# A minibinder against an SmtB-family repressor

The target was a transcriptional repressor SmtB homolog from the Terrabacteria group.

Target sequence: MGDTKESLIKLAELFKILGDPTRLTIVELLLDNEMCVNHIAETMGMGQSAISHQLRVLRQARLVTYRKEGKTVYYSLDDDHVEGLVRMGMEHVAHQ

Starting minibinder, 93 residues: SGELAALVAEANELLEQILEYYEKQGLDKTELEFATAQFNYAARTGDKELLRKSLQALGLILAAFNKVVKDDKEMISILNDLNYVFFEIDEAQ

The predicted pose of the binder on its target:
């Protein structure tokens, strides 16, 4: 029971972080490819510092990971579980 | 490490340029100065949790500042460089 309670607290925190339309839009963009900060910012019509801030929040929450190529950082979803969670959520809301 | 110290020094050089811009434009620099002081205190004392919190605070402040300077190419370049230095600091942790 202690492990289940700890997991529910972590899950609640995860949903709290995802409960932001800007962060969800970033995660949706990353479903099928990796993207750098500039590309995400351009696609969303937002400043690069604003996107950098959101990516920091997502990385800290282990929802995204990255790889470096020179000074360019390419972001992607952290693993298949994160992708599955987002896709299932999108499918659920589409039936409402 | 020496790499972290160099990154912190680079961050401070960029933050000084942003603070100079605040002063020239008459913007209230209280929040930025406080968050910068917090960042430097955390870096100096090796407090990793406070460092992470201070980078989050700076990130939020600078995201708002980005909207103010969206047409200033020089300031945007400084902000992009600073965000990359912050990424490097995060990675070094």
């Amino acid at each position: 029971m202690g492990d289940t309670k700890e997991s529910l607290i972590k899950l609640a925190e995860l949903f709290k972080i995802l409960g932001d339309p800007t962060r969800l839009t970033i995660v949706e963009l990353l479903l099928d490819n990796e993207m750098c900060v500039n590309h995400i910012a351009e696609t969303m019509g937002m400043g690069q510092s604003a996107i950098s801030h959101q990516l920091r929040v997502l990385r800290q929450a282990r929802l995204v990971t990255y790889r470096k190529e020179g000074k360019t950082v390419y972001y992607s979803l952290d693993d298949d579980h994160v992708e599955g969670l987002v896709r299932m959520g999108m499918e659920h809301v589409a039936h409402q | 490490s020496g790499e972290l110290a160099a990154l912190v020094a680079e961050a401070n050089e960029l933050l000084e340029q942003i603070l100079e811009y605040y002063e020239k434009q008459g913007l209230d620099k209280t929040e930025l100065e406080f968050a910068t002081a917090q960042f430097n205190y955390a870096a100096r004392t090796g407090d990793k949790e406070l460092l992470r919190k201070s980078l989050q605070a700076l990130g939020l402040i600078l995201a708002a500042f980005n909207k103010v300077v969206k047409d200033d190419k020089e300031m945007i370049s400084i902000l992009n460089d600073l965000n990359y230095v912050f990424f490097e600091i995060d990675e070094a942790q």

The starting design lay with its third and fourth helices against the target. Helix 3 followed the target's largely helical stretch from Gly47 to Gln60, while helix 4 reached from target Ser49 and Arg56 to the strands bearing Tyr66, Lys68 and Val73. All structures and changes in binding described here were computed, not measured.

## Methionine in place of Tyr84

Binder Tyr84, on helix 4, rested against the target's loop residue Lys71. With methionine there, predicted binding was greatly reduced. The variant had no reliable pose, suggesting that the aromatic ring helped seat the helix.

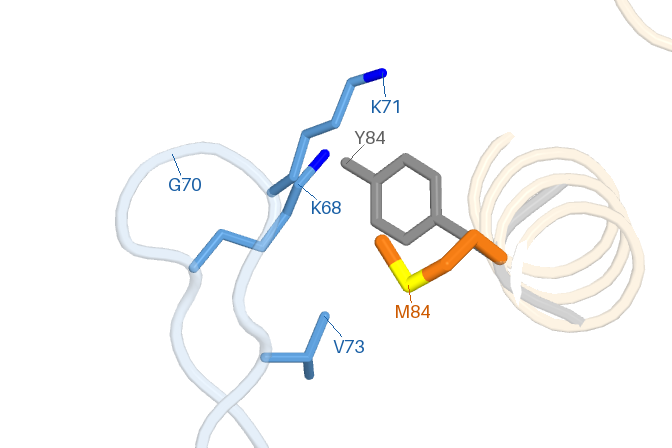
Methionine (orange) in place of binder Tyr84 (gray), overlaid on the earlier pose near target Lys71 and Val73 (blue). Throughout, dashed lines are the polar contacts of just the one model drawn; the description keeps to bonds found in a majority of the models.

## Aspartate in place of Asn66

On helix 3, Asn66 touched target Gly47 and Ser49 and hydrogen-bonded to the backbone of Gln48 and Ser49. Aspartate made the modelled interaction much stronger, and this variant became the current lead.

Asp66 bonded to the target backbone at Ser49 and Ala50 and to the Ser49 side chain, while binder Tyr84 gained contact with target Val73. Backbone NH groups are exposed at the start of a helix, which probably made this site suit a carboxylate.

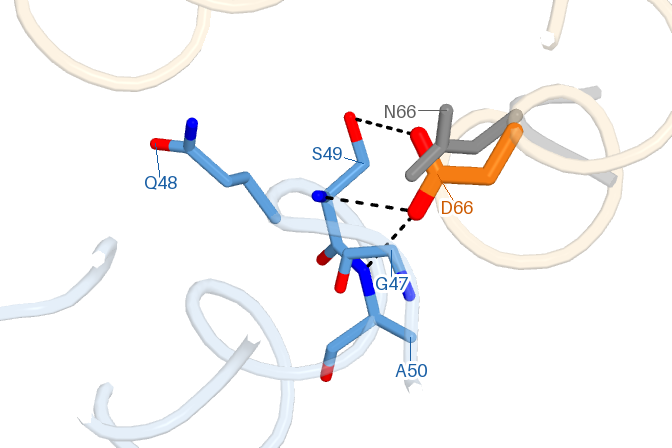
Aspartate in place of binder Asn66, beside target Gly47 to Ala50.

## Aspartate in place of Gln56

In the current lead, Gln56 of helix 3 only grazed target His53, Arg56, Val57 and Gln60. Computed binding went up with aspartate, and the mutation was kept. A new salt bridge to target Arg56 was the likely reason.

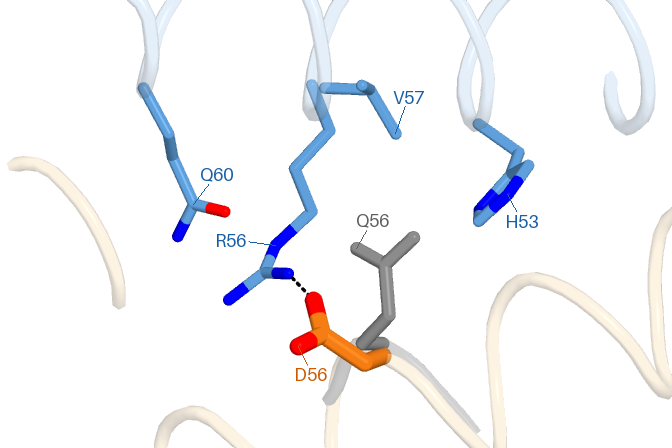
Aspartate in place of binder Gln56, with target His53, Arg56, Val57 and Gln60.

## Glutamine in place of Asp56, alanine in place of Asp66

These binder aspartates engaged target Arg56 and the Ser49 region, respectively. Exchanging them for glutamine and alanine sharply reduced predicted binding. No dependable pose remained, plausibly because two polar anchors were removed together.

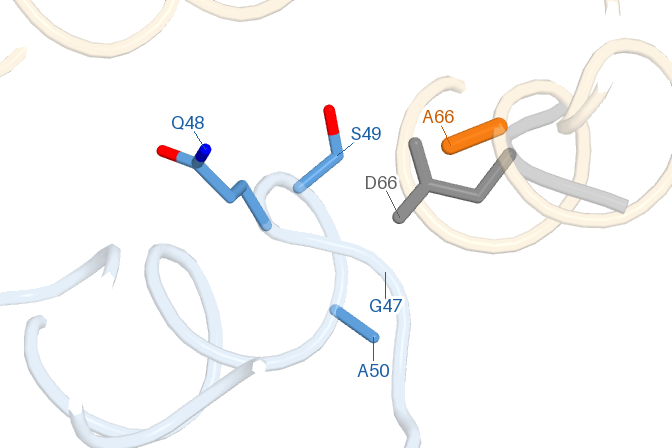
Alanine in place of binder Asp66, overlaid on the earlier pose beside target Gly47 to Ala50.

## Glutamate in place of Gln17

Binder Gln17, on helix 1, had no lasting contact with the target. Predicted binding was unchanged by glutamate, which was not kept. It too stayed clear of the interface.

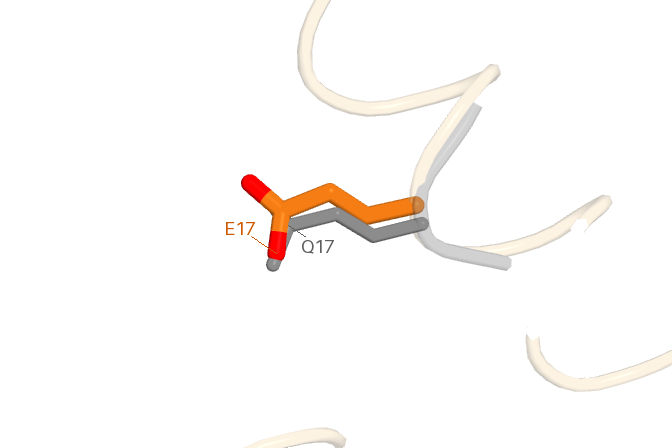
Glutamate in place of binder Gln17, with no target residue nearby.

## Serine in place of both Asp56 and Asn83

Binder Asp56 paired with target Arg56, while Asn83 on helix 4 hydrogen-bonded to target Ser49 and touched Ser52. With two serines, the modelled interaction got weaker.

Ser56 offered the arginine only a hydrogen bond, and Ser83 scarcely reached the target's serines. Binder Leu60 also lost contact with target His53. Either mutation could have been responsible.

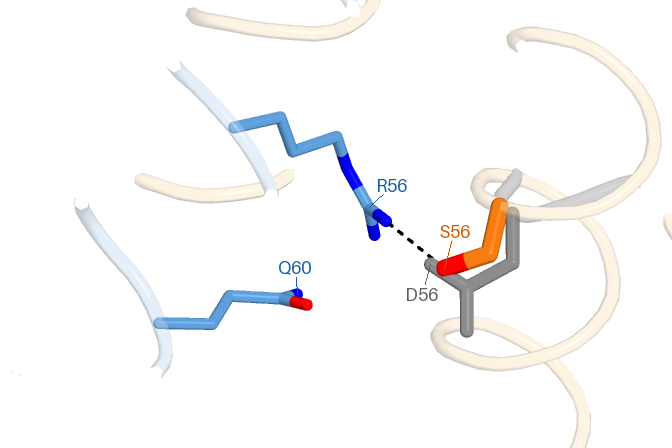
Serine in place of binder Asp56, near target Arg56 and Gln60.

## Glutamate in place of Asp66

Binder Asp66 held both the target backbone and the Ser49 hydroxyl. Lengthening it to glutamate lowered computed binding. Glu66 bonded to the backbone from Gln48 to Ala50 but missed the hydroxyl, so reach apparently mattered as well as charge.

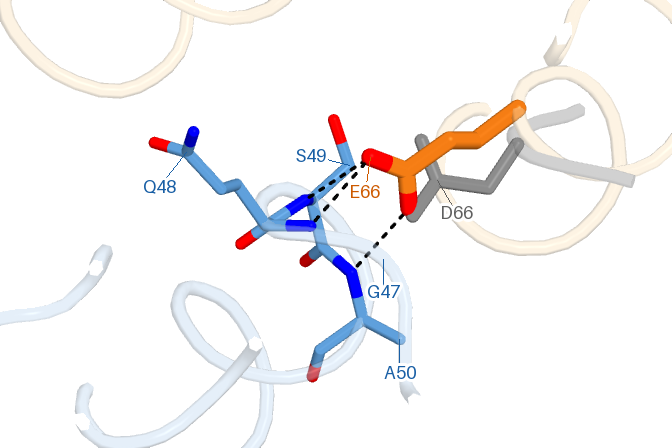
Glutamate in place of binder Asp66, beside target Gly47 to Ala50.

## Lysine in place of Leu62

Leu62 of helix 3 merely brushed target Ser49. Predicted binding was reduced with lysine. The new side chain was equally peripheral, and although binder Arg52 lost contact with target Gln60, the contacts offered no clear explanation.

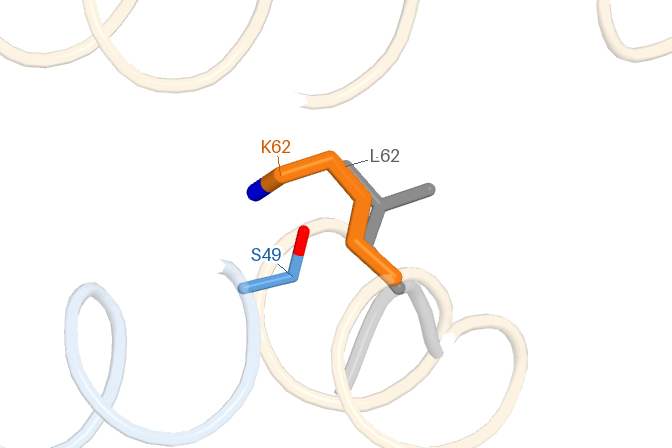
Lysine in place of binder Leu62, near target Ser49.

## Aspartate in place of Leu55

Leu55, also on helix 3, lay against target Arg56. When it became aspartate, computed binding went down. Asp55 kept the contact and even added a salt bridge; perhaps losing a hydrophobic, helix-favoring residue cost more than the charge pair returned.

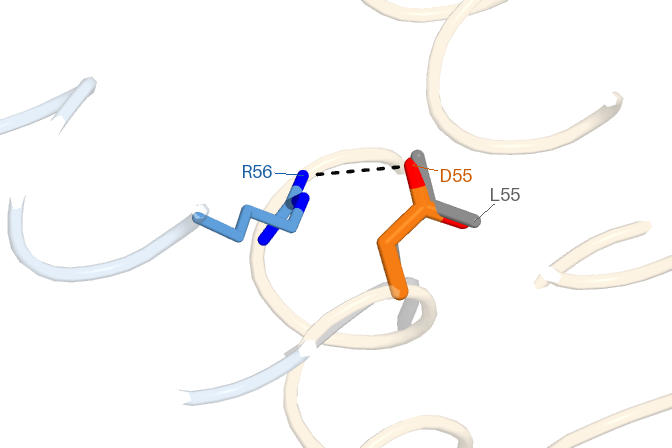
Aspartate in place of binder Leu55, beside target Arg56.

## Tryptophan in place of Asp56, threonine in place of Leu60

Binder Asp56 was paired with target Arg56, and binder Leu60 leaned on target His53. Tryptophan and threonine together weakened the modelled interaction. Trp56 lay against target His53 and Val57, and Thr60 hydrogen-bonded to His53, but these contacts seemingly did not make up for those removed.

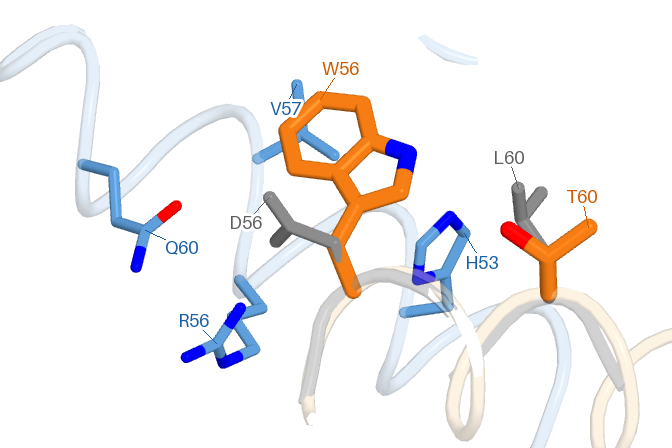
Tryptophan and threonine in place of binder Asp56 and Leu60, with target His53, Arg56 and Val57.

## Alanine in place of Asp90

On helix 4, Asp90 formed salt bridges with target Arg56 and Arg59. Alanine left predicted binding about the same and was not carried forward. Ala90 still touched Arg56, although binder Asp56 lost its bridge. New bridges from binder Glu88 to target Lys68 and from binder Glu91 to target Arg59 may have compensated.

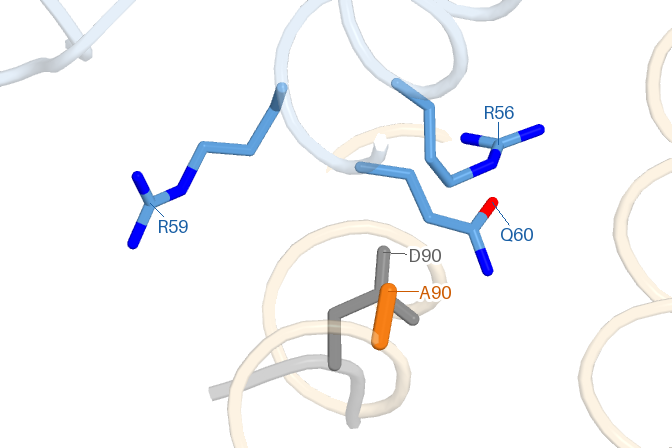
Alanine in place of binder Asp90, near target Arg56 and Arg59.

## Threonine in place of Asn83

Binder Asn83 sat against target Ser49 and Ser52, hydrogen-bonding to the former. Computed binding fell with threonine. Both serines remained in contact, but binder positions 83 and 66 each lost a bond to the Ser49 side chain, a probable cause.

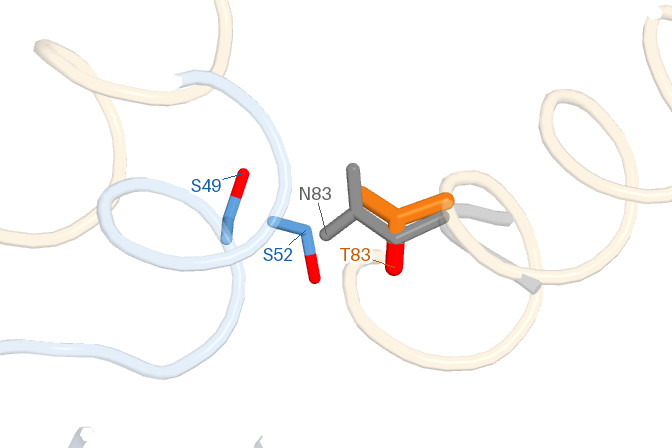
Threonine in place of binder Asn83, beside target Ser49 and Ser52.

## Glutamine in place of Asn83, aspartate in place of Glu91

This variant lengthened binder Asn83, a partner of target Ser49, and shortened Glu91 on helix 4, a partner of target Tyr66 and Lys68. The modelled interaction became far weaker.

Both new residues kept their polar partners, but Asp91 no longer packed against them, and binder Asp66 lost the Ser49 hydroxyl. Side-chain length appeared important at one or both positions.

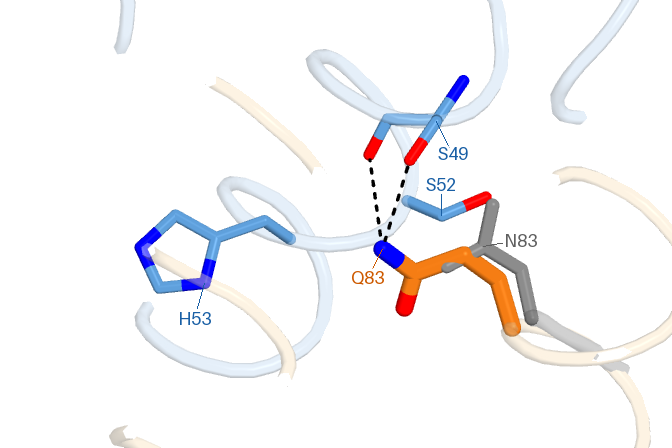
Glutamine in place of binder Asn83, with target Ser49, Ser52 and His53.

## Histidine in place of Leu62, methionine in place of Tyr84

Binder Leu62 skimmed target Ser49, while Tyr84 covered target Lys71 and Val73. Predicted binding dropped steeply with histidine and methionine. His62 remained marginal, and Met84 retained only Val73. The earlier methionine variant pointed to the missing ring, though histidine may have contributed.

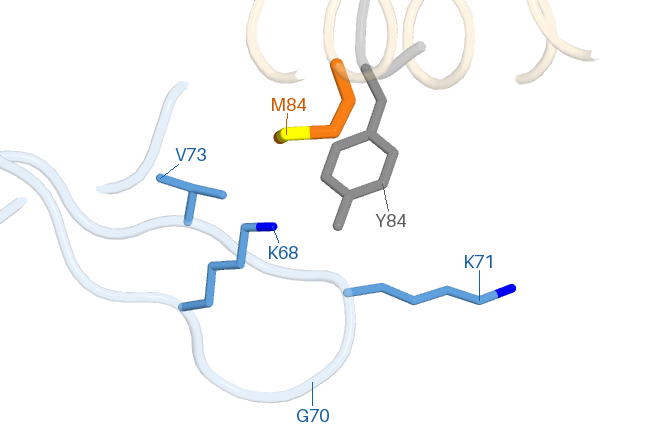
Methionine in place of binder Tyr84, near target Lys71 and Val73.

## Glutamate in place of Arg52, isoleucine in place of Leu55

On helix 3, Arg52 touched target Gln60, and Leu55 touched target Arg56. Predicted binding was improved by glutamate and isoleucine, and both joined Asp56 and Asp66 in the current lead.

Glu52 made a backbone hydrogen bond with target Arg56, while Ile55 preserved the packing. Removing a positive charge near the target's arginines may have helped, but neither mutation was tested alone.

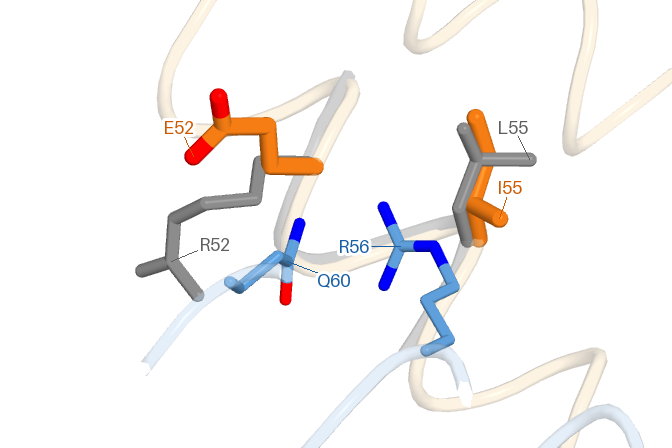
Glutamate and isoleucine in place of binder Arg52 and Leu55, with target Arg56 and Gln60.

## Proline in place of Asp56, lysine in place of Asp66

The two binder aspartates still held target Arg56 and the backbone from Gln48 to Ala50. With proline and lysine, computed binding went far down, and no trustworthy pose emerged. Proline probably distorted helix 3, while lysine brought positive charge to a site suited to an anion.

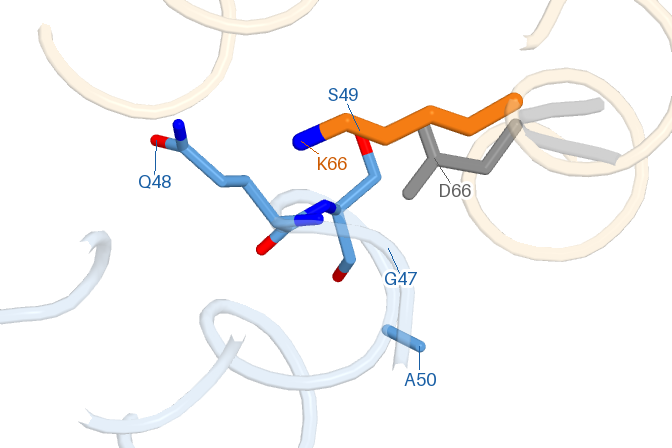
Lysine in place of binder Asp66, overlaid on the earlier pose beside target Gly47 to Ala50.

## Proline in place of Ile55

Binder Ile55 rested on target Arg56. Proline made the modelled interaction much weaker. That contact survived, although binder Asp66 lost its bond to the target's Gln48 backbone. Since proline lacks a backbone NH, strain in helix 3 was a plausible cause.

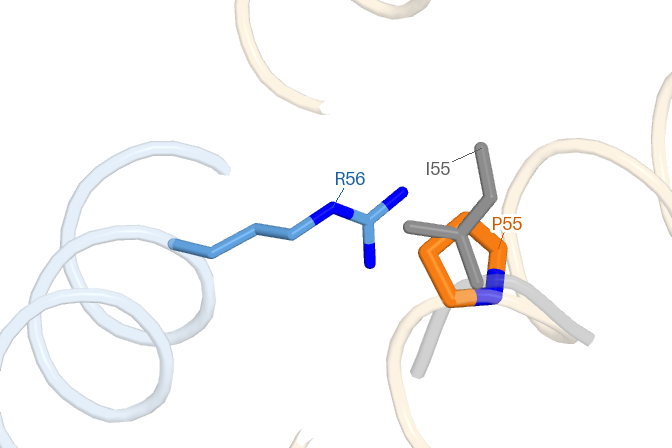
Proline in place of binder Ile55, beside target Arg56.

## Arginine in place of Ala63

Ala63 of helix 3 sat against target Ala50. Predicted binding was greatly reduced with arginine. Arg63 still touched Ala50, but binder Asp66 lost its bond to target Gln48, suggesting that a bulky cation fitted poorly where the helices met.

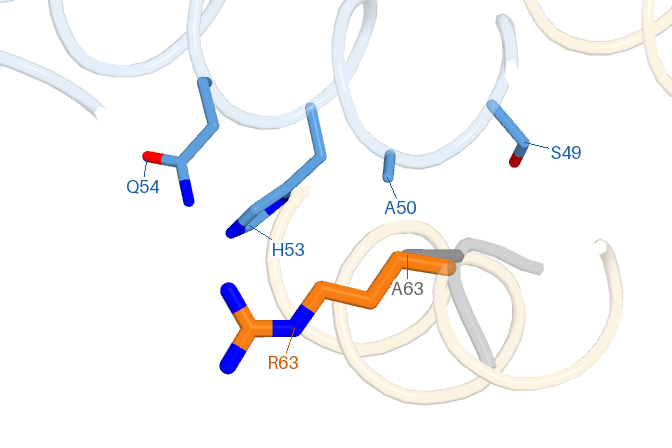
Arginine in place of binder Ala63, with target Ser49, Ala50, His53 and Gln54.

## The final design and the target's preferences

The best design carried glutamate in place of Arg52, isoleucine in place of Leu55, and aspartate in place of both Gln56 and Asn66. Its predicted binding was much stronger than that of the starting design.

Final sequence: SGELAALVAEANELLEQILEYYEKQGLDKTELEFATAQFNYAARTGDKELLEKSIDALGLILAAFDKVVKDDKEMISILNDLNYVFFEIDEAQ

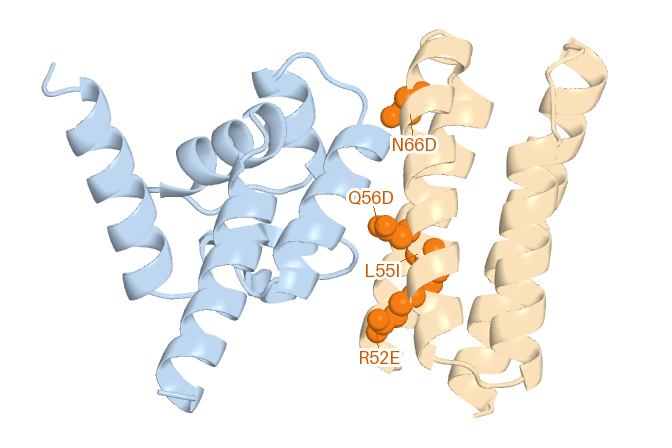
The final complex, with the target pale blue, the binder pale orange and the mutated side chains as orange spheres.

On binder helix 3, the predictions favored aspartate at 66 for the backbone around target Ser49, and aspartate at 56 for target Arg56. They also favored a small residue at 63 and an aliphatic one at 55, best as isoleucine alongside Glu52.

On helix 4, they favored asparagine at 83 against target Ser49 and Ser52, and tyrosine at 84 over target Lys71 and Val73. Binder Phe87 and Glu91 met the target's strands, though neither was varied alone, while the charge of Asp90 appeared dispensable.

The predictions disfavored proline in helix 3, positive charge at 62 or 63, and lengthening Asp66. Acidic residues suited this basic surface only in particular places: at binder position 55, even a new salt bridge came with weaker computed binding.